A nanobody against a MerR family regulator, step by step

The target was a MerR family transcriptional regulator from Pseudomonadota, possibly one domain of the full protein. Its site was a largely helical surface near the N-terminus, mixing hydrophobic and charged side chains.

The target sequence: MPRYTLDQLESLTGLPRRTLRYYMQIGLVDRPIGETRAAYYTDRHLEQFLRVRRLSEEGVSLERIRNLMAGGDSPVPLAPARPGAVRVLSHVHVAPGLELQVDPEQARLSPAQLRHFVQEVINLLEKNLEHH

The starting nanobody: EVQLVESGGGLVQPGGSLRLSCAASGSISGINVQAWYRQAPGKGRELVAGINSKGFLFYADSVKGRFTISRDNAKNTLYLQMNSLRPEDTAVYYCAFLRLSLLSLKLRAYWGQGTLVTVSS

Folding the sequences together gives this model.
């Protein structure tokens, strides 16, 4: 697992050092591992900084970002199926031969979040097809 | 899915040059970081050079002025030009592409298998 300095994270994220420090100060990103001169950062810190940057670029307020980050990364346990259980799945057409199958309850997506995600997938697919 | 294949490593004398290549297959749209790491025997893997999605470049202090990272978008290939090589540059060099998942917002790292660079007289 690579170890990063704050300078490396500044370059990798494209965020100014003062912004990186601010996000840690207000709790959006974890503090570094270790103390003072032995302090270092990991891929988890890089992930957190990139999450905040992504959400901020999408226009999400810092208050909303804090709430989303505070929801944690709790794994969604896979519940065992029982006889008579009913599952409702959404099938989303992306392109000819491509569709998404989503379980809204396990994915914990609102309809607005799902629509936004699908649009991003469509945009990504179009960029890749134009590139080739 | 992204698959990375490195090439260009080998044995070289001090002061020599090598050019590493990292060919990517699969979709690289949305990649946040494209970078070279290295791992010397008995040491941790360290970042050598990188390019982020905004075009910002990073070089470790130990390689500034000697190494140049570049990318050919048409070939989906990342390069590392290594000049004025020193024995301390001896390591396995890894190409890595990092992508933040749109839905889960988890960072996924794709690694190549590594290419050995040995600098010795």
């Amino acid at each position: 697992m690579p170890r990063y300095t704050l300078d490396q994270l500044e370059s990798l994220t494209g965020l100014p050092r003062r912004t990186l420090r601010y996000y840690m100060q207000i709790g959006l990103v974890d503090r570094p591992i270790g103390e003072t001169r032995a302090a270092y950062y990991t891929d988890r810190h890089l992930e957190q900084f990139l999450r905040v940057r992504r959400l901020s670029e999408e226009g999400v307020s810092l208050e909303r970002i804090r709430n989303l980050m505070a929801g944690g990364d709790s794994p969604v346990p896979l519940a065992p199926a029982r006889p008579g259980a009913v599952r409702v799945l959404s099938h989303v057409h992306v392109a000819p031969g491509l569709e998404l199958q989503v379980d809204p309850e396990q994915a914990r997506l609102s309809p607005a979040q799902l629509r936004h995600f699908v649009q991003e997938v469509i945009n990504l697919l179009e960029k890749n097809l134009e590139h080739h | 899915e992204v698959q990375l294949v490195e090439s260009g490593g080998g044995l070289v004398q001090p002061g020599g040059s090598l050019r590493l290549s990292c060919a990517a297959s699969g979709s690289i749209s949305g990649i946040n970081v494209q970078a070279w790491y290295r791992q010397a025997p008995g040491k941790g893997r360290e970042l050598v050079a990188g390019i982020n999605s905004k075009g910002f470049l990073f070089y470790a202090d130990s390689v500034k002025g000697r190494f140049t990272i570049s990318r050919d978008n048409a070939k989906n290939t990342l390069y590392l030009q290594m000049n004025s090589l020193r024995p301390e540059d001896t390591a396995v060099y890894y190409c890595a592409f990092l992508r933040l998942s749109l839905l889960s917002l988890k960072l996924r790292a794709y690694w190549g298998q590594g290419t050995l660079v040995t600098v010795s007289s």

Residues are numbered sequentially along each chain, without an antibody numbering scheme. Nothing was measured in a lab: every structure and outcome came from computation. All substitutions were in the binder, and each step was compared with the best design so far, the reference.

The first step combined S29→T, L57→T and L107→V. S29 had no steady contact, L57 grazed target S11, and L107 in CDR3 packed against target L46 and E47, its backbone hydrogen-bonding to E47. Introduced together, these were a large setback for predicted binding. No reliable pose emerged. Shortening L107 may have cost packing, but the blame could not be divided.

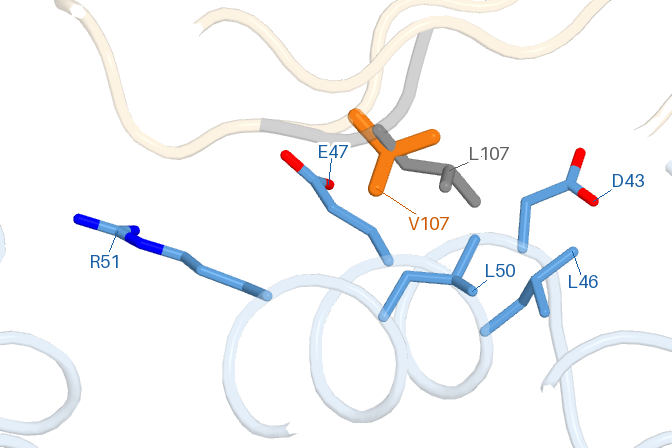
L107→V near target L46, E47 and L50, with the old side chain gray, the new one orange and target residues blue. Only one of the repeated predictions is pictured each time, with dashes for its possible hydrogen bonds; the discussion ignores those that don't recur across predictions.

Next came L102→I, at a CDR3 residue that only brushed target R54. The computed verdict was essentially no change. Isoleucine brushed R54 too, suggesting that this position made little use of leucine's shape. Binder N52 lost its hydrogen bond to the backbone of target L12 at no evident cost.

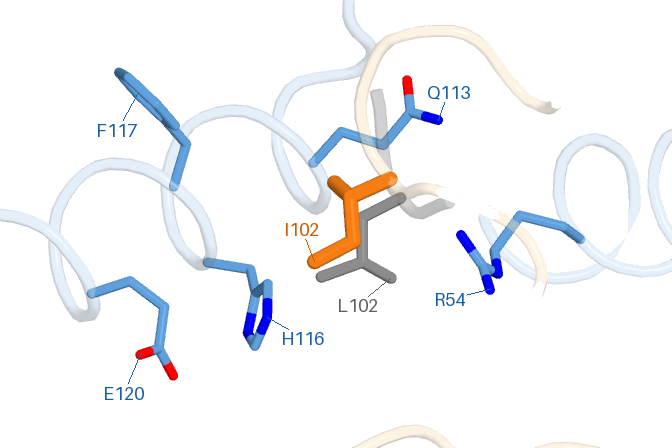
L102→I with target R54, H116 and F117.

L107→R then replaced the leucine lying against target L46 and E47. This nanobody was predicted to bind far more loosely, and had no dependable pose. Arginine might have seemed a natural partner for E47, but the position probably needed leucine's hydrophobic fit more than an opposite charge.

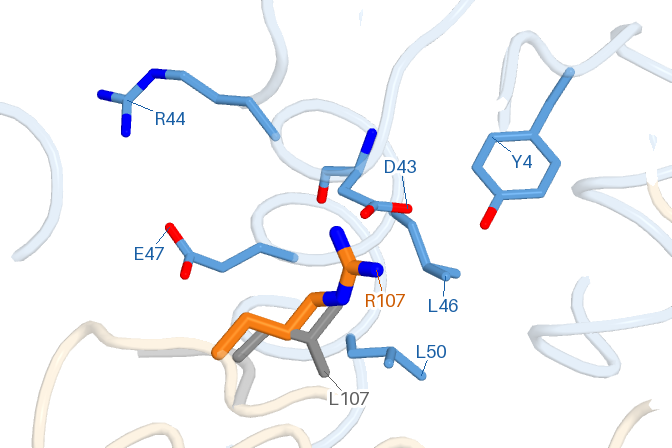
L107→R with target D43, L46, E47 and L50.

S29→E put a negative charge at a CDR1 position with no lasting target contact. It was a neutral change for predicted binding. The glutamate found no steady partner either, presumably because it lay outside the interface.

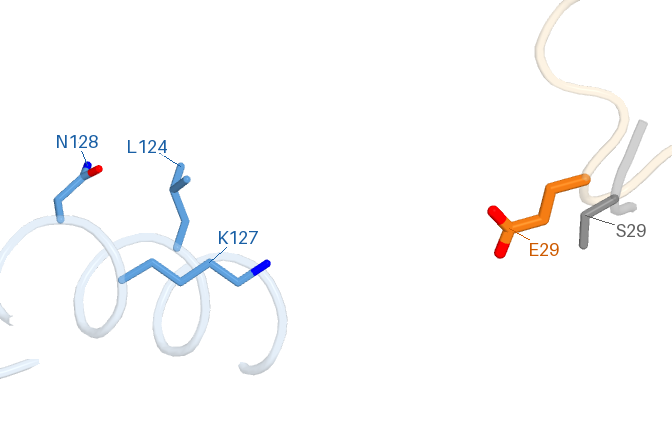
S29→E with target L124, K127 and N128.

S53→K replaced a CDR2 serine that hydrogen-bonded to target R53. The computed verdict was impairment. The lysine held no steady contact, although neighboring binder K54 now packed against R53. Trading a small hydrogen-bonding group for a positive charge beside an arginine was the likely cost.

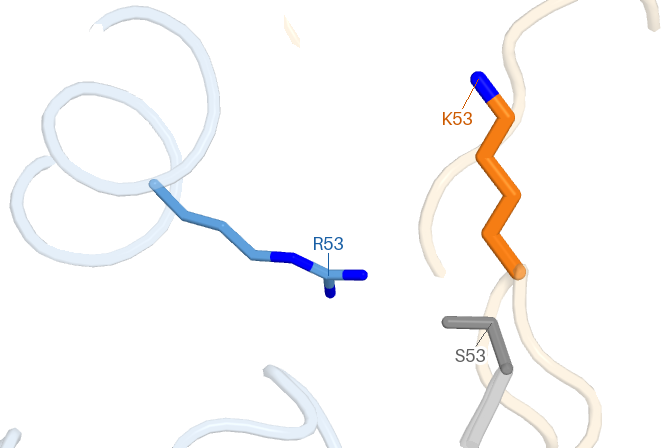
S53→K with target R53.

L98→I altered a CDR3 residue in light contact with target Y4 and L46. The variant was expected to bind much more loosely. Isoleucine still grazed L46 but no longer reached Y4. Branching nearer the backbone may have suited this spot poorly, though so faint a contact hardly explained so large a drop.

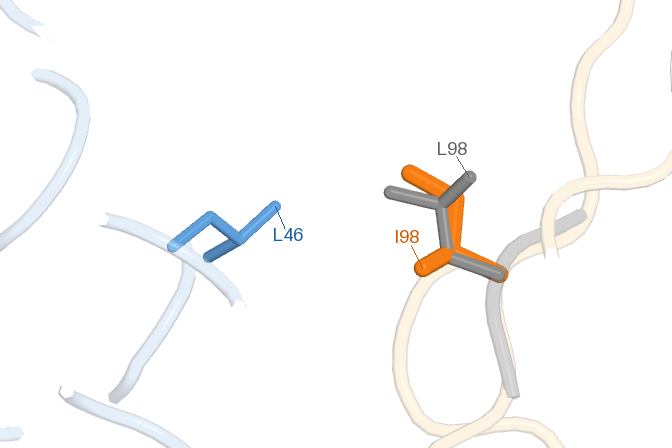
L98→I with target L46.

L102→R returned to the leucine that skimmed target R54. Introduced into this binder, it improved predicted binding and gave a new reference. The arginine also just skimmed R54, so the contacts did not explain the gain.

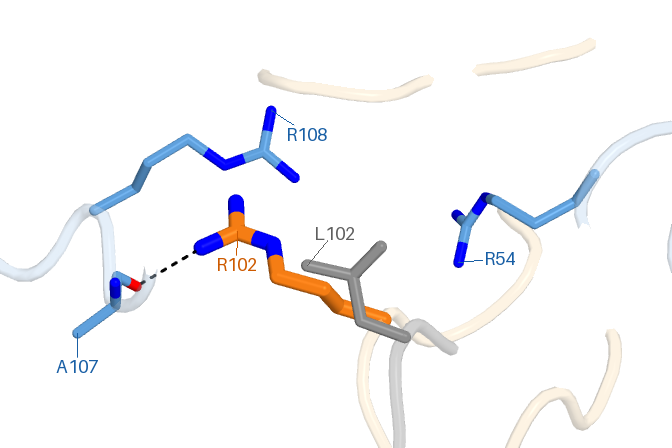
L102→R with target R54, A107 and R108.

The next step joined F58→N, L100→Y and S104→A. F58 in CDR2 rested on target Q8 and S11. In CDR3, L100 packed against target L50 and R54, with a backbone hydrogen bond to R54, while S104 grazed target R51. The modelled verdict was severe impairment, with no credible pose. Tyrosine might have crowded the space L100 filled, but none of the three was tested alone.

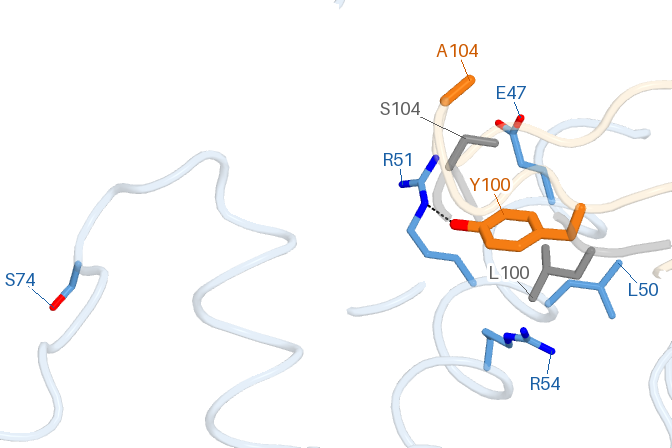
L100→Y and S104→A with target L50, R51 and R54.

N32→Q, S53→R and L107→K followed. N32 in CDR1 lay against target L50, S53 now only lightly touched target R53, and L107 retained its contacts with target L46 and E47. This combination was predicted to bind far more loosely, and its placement was uncertain. Positive charges at binder positions 53 and 107 had each fared badly before, making both suspects without clearing the glutamine.

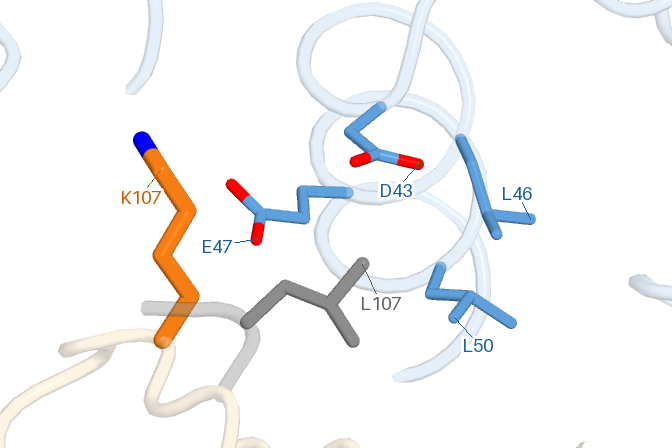
L107→K with target D43, L46, E47 and L50.

Then came V33→G, N52→L and L105→E. V33 packed on target L12, as did N52, which also hydrogen-bonded to the backbone of target S11. L105 lay against target R51 and L55, its backbone bonding to R51. Together they were a major setback for predicted binding, leaving no trustworthy pose. Removing two hydrophobic side chains and a hydrogen-bonding amide offered several possible causes.

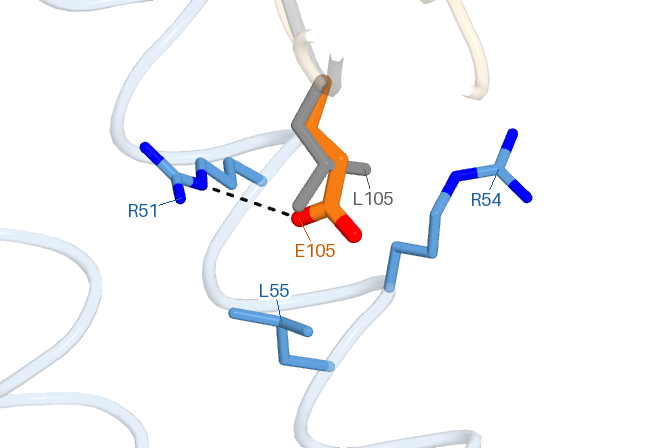
L105→E with target R51, R54 and L55.

L98→Y revisited the leucine that grazed target Y4 and L46. The computed verdict was improvement, and this design, still carrying R102, became the reference. Tyrosine packed against target D43 and L46 and hydrogen-bonded to Y4 and D43. Its longer ring and hydroxyl apparently reached partners that neither leucine nor isoleucine could properly engage.

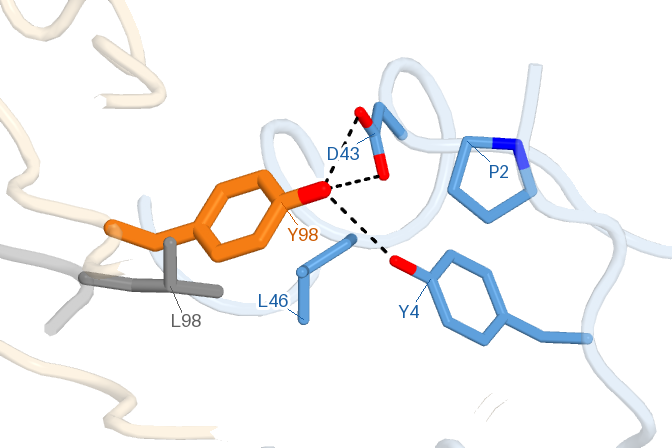
L98→Y with target P2, Y4, D43 and L46.

Y98→A, L103→V and L105→N came together in CDR3. Y98 held the contacts just described, L103 brushed target P75, and L105 lay on target R51 and L55. The resulting nanobody was expected to bind far more loosely, with no convincing pose. Losing the tyrosine's bonds and L105's hydrophobic packing was a plausible cause, though their shares were unknown.

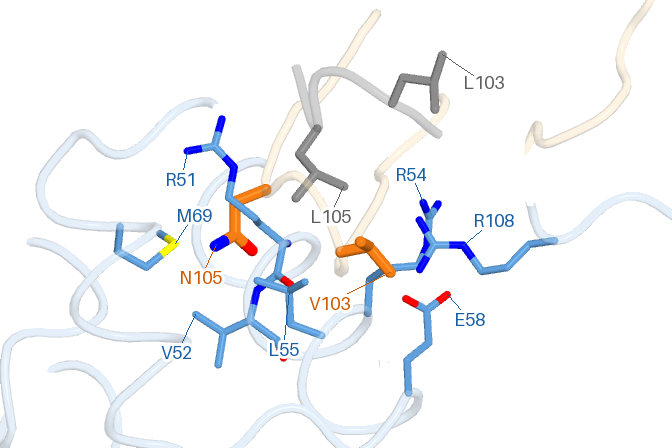
L105→N and L103→V with target R51, R54 and L55.

K54→R changed a CDR2 lysine that formed a salt bridge with target E57 and packed against the like-charged target R53. For predicted binding, it was about neutral. Arginine kept those contacts and added a hydrogen bond to the backbone of target G14. The two basic residues seemed to do much the same job, and lysine stayed.

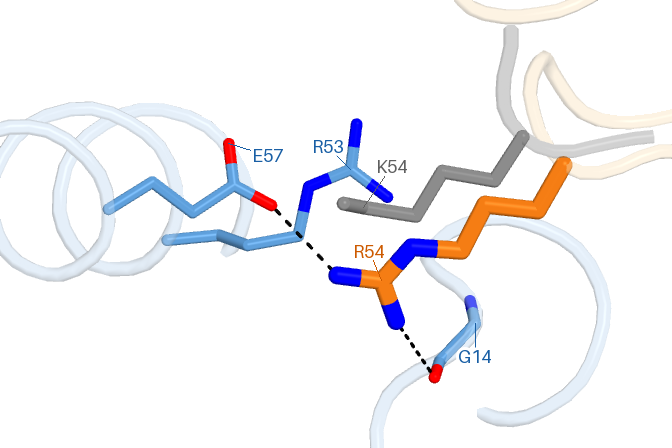
K54→R with target G14, R53 and E57.

S104→T added a methyl group to a CDR3 residue that by then had no steady target contact. The modelled verdict was no real change. Threonine stayed clear of the target too, which probably explained the indifference.

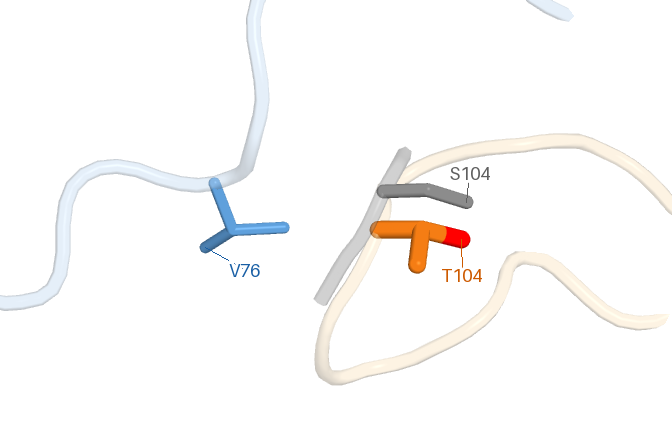
S104→T with target V76.

Another step combined V33→I, F56→K and F58→A. V33 in CDR1 packed on target L12, while in CDR2, F56 rested on target G14 and F58 on target Q8 and S11. This binder was predicted to hold the target more tightly and became the reference. I33 reached both L12 and L46, K56 packed on S11, and A58 on Q8 and L12. The backbone of binder L57 gained a hydrogen bond to S11, while binder L47 lost its packing on L12 and binder K54 its packing on R53. Shedding two rings may have let CDR2 settle closer, but no single substitution could be credited.

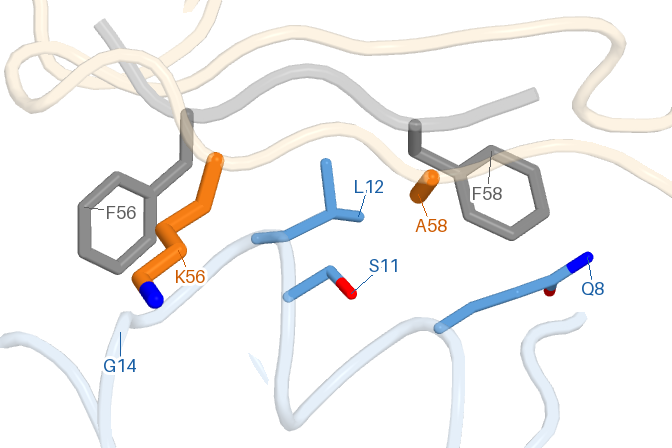
F58→A and F56→K with target Q8, S11, L12 and G14.

That design was the best overall, carrying V33→I, F56→K, F58→A, L98→Y and L102→R. Its interface was modelled with confidence, and its predicted binding was far better than at the start.

The final sequence: EVQLVESGGGLVQPGGSLRLSCAASGSISGINIQAWYRQAPGKGRELVAGINSKGKLAYADSVKGRFTISRDNAKNTLYLQMNSLRPEDTAVYYCAFYRLSRLSLKLRAYWGQGTLVTVSS

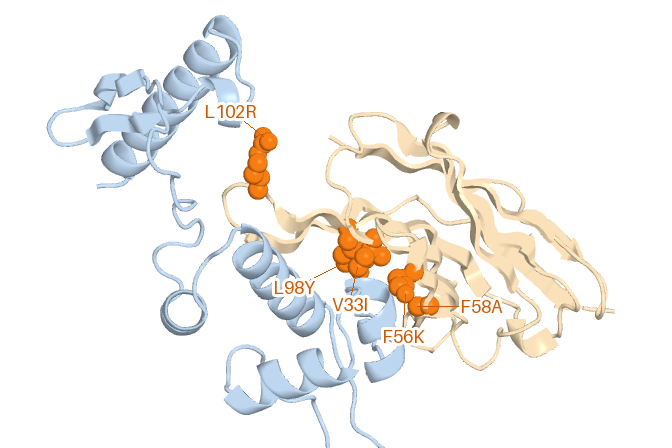
The whole final complex, with the target pale blue, the binder pale orange and side chains that differ from the start as orange spheres.

So what did this target want? The predictions favored hydrophobic side chains along its helices: binder L107 on target L46 and E47, L100 on L50 and R54, L105 on R51 and L55, and I33 on L12 and L46. Of these, only L107 was probed alone. They also favored tyrosine at binder position 98, combining packing with hydrogen bonds to target Y4 and D43. Framework Y37 and L47, never varied, also covered target Y4.

In CDR2, the favored arrangement had N52 and the L57 backbone bonding to target S11, with K56 and A58 supported only as a set with I33. Arginine was preferred at binder position 102 for unclear reasons, despite ending up near target R108, while positions 29, 54 and 104 tolerated the single substitutions tried. The predictions argued against isoleucine at 98, against a long positive side chain at 53 or 107, and against replacing several well-packed residues with much smaller or polar ones in CDR3.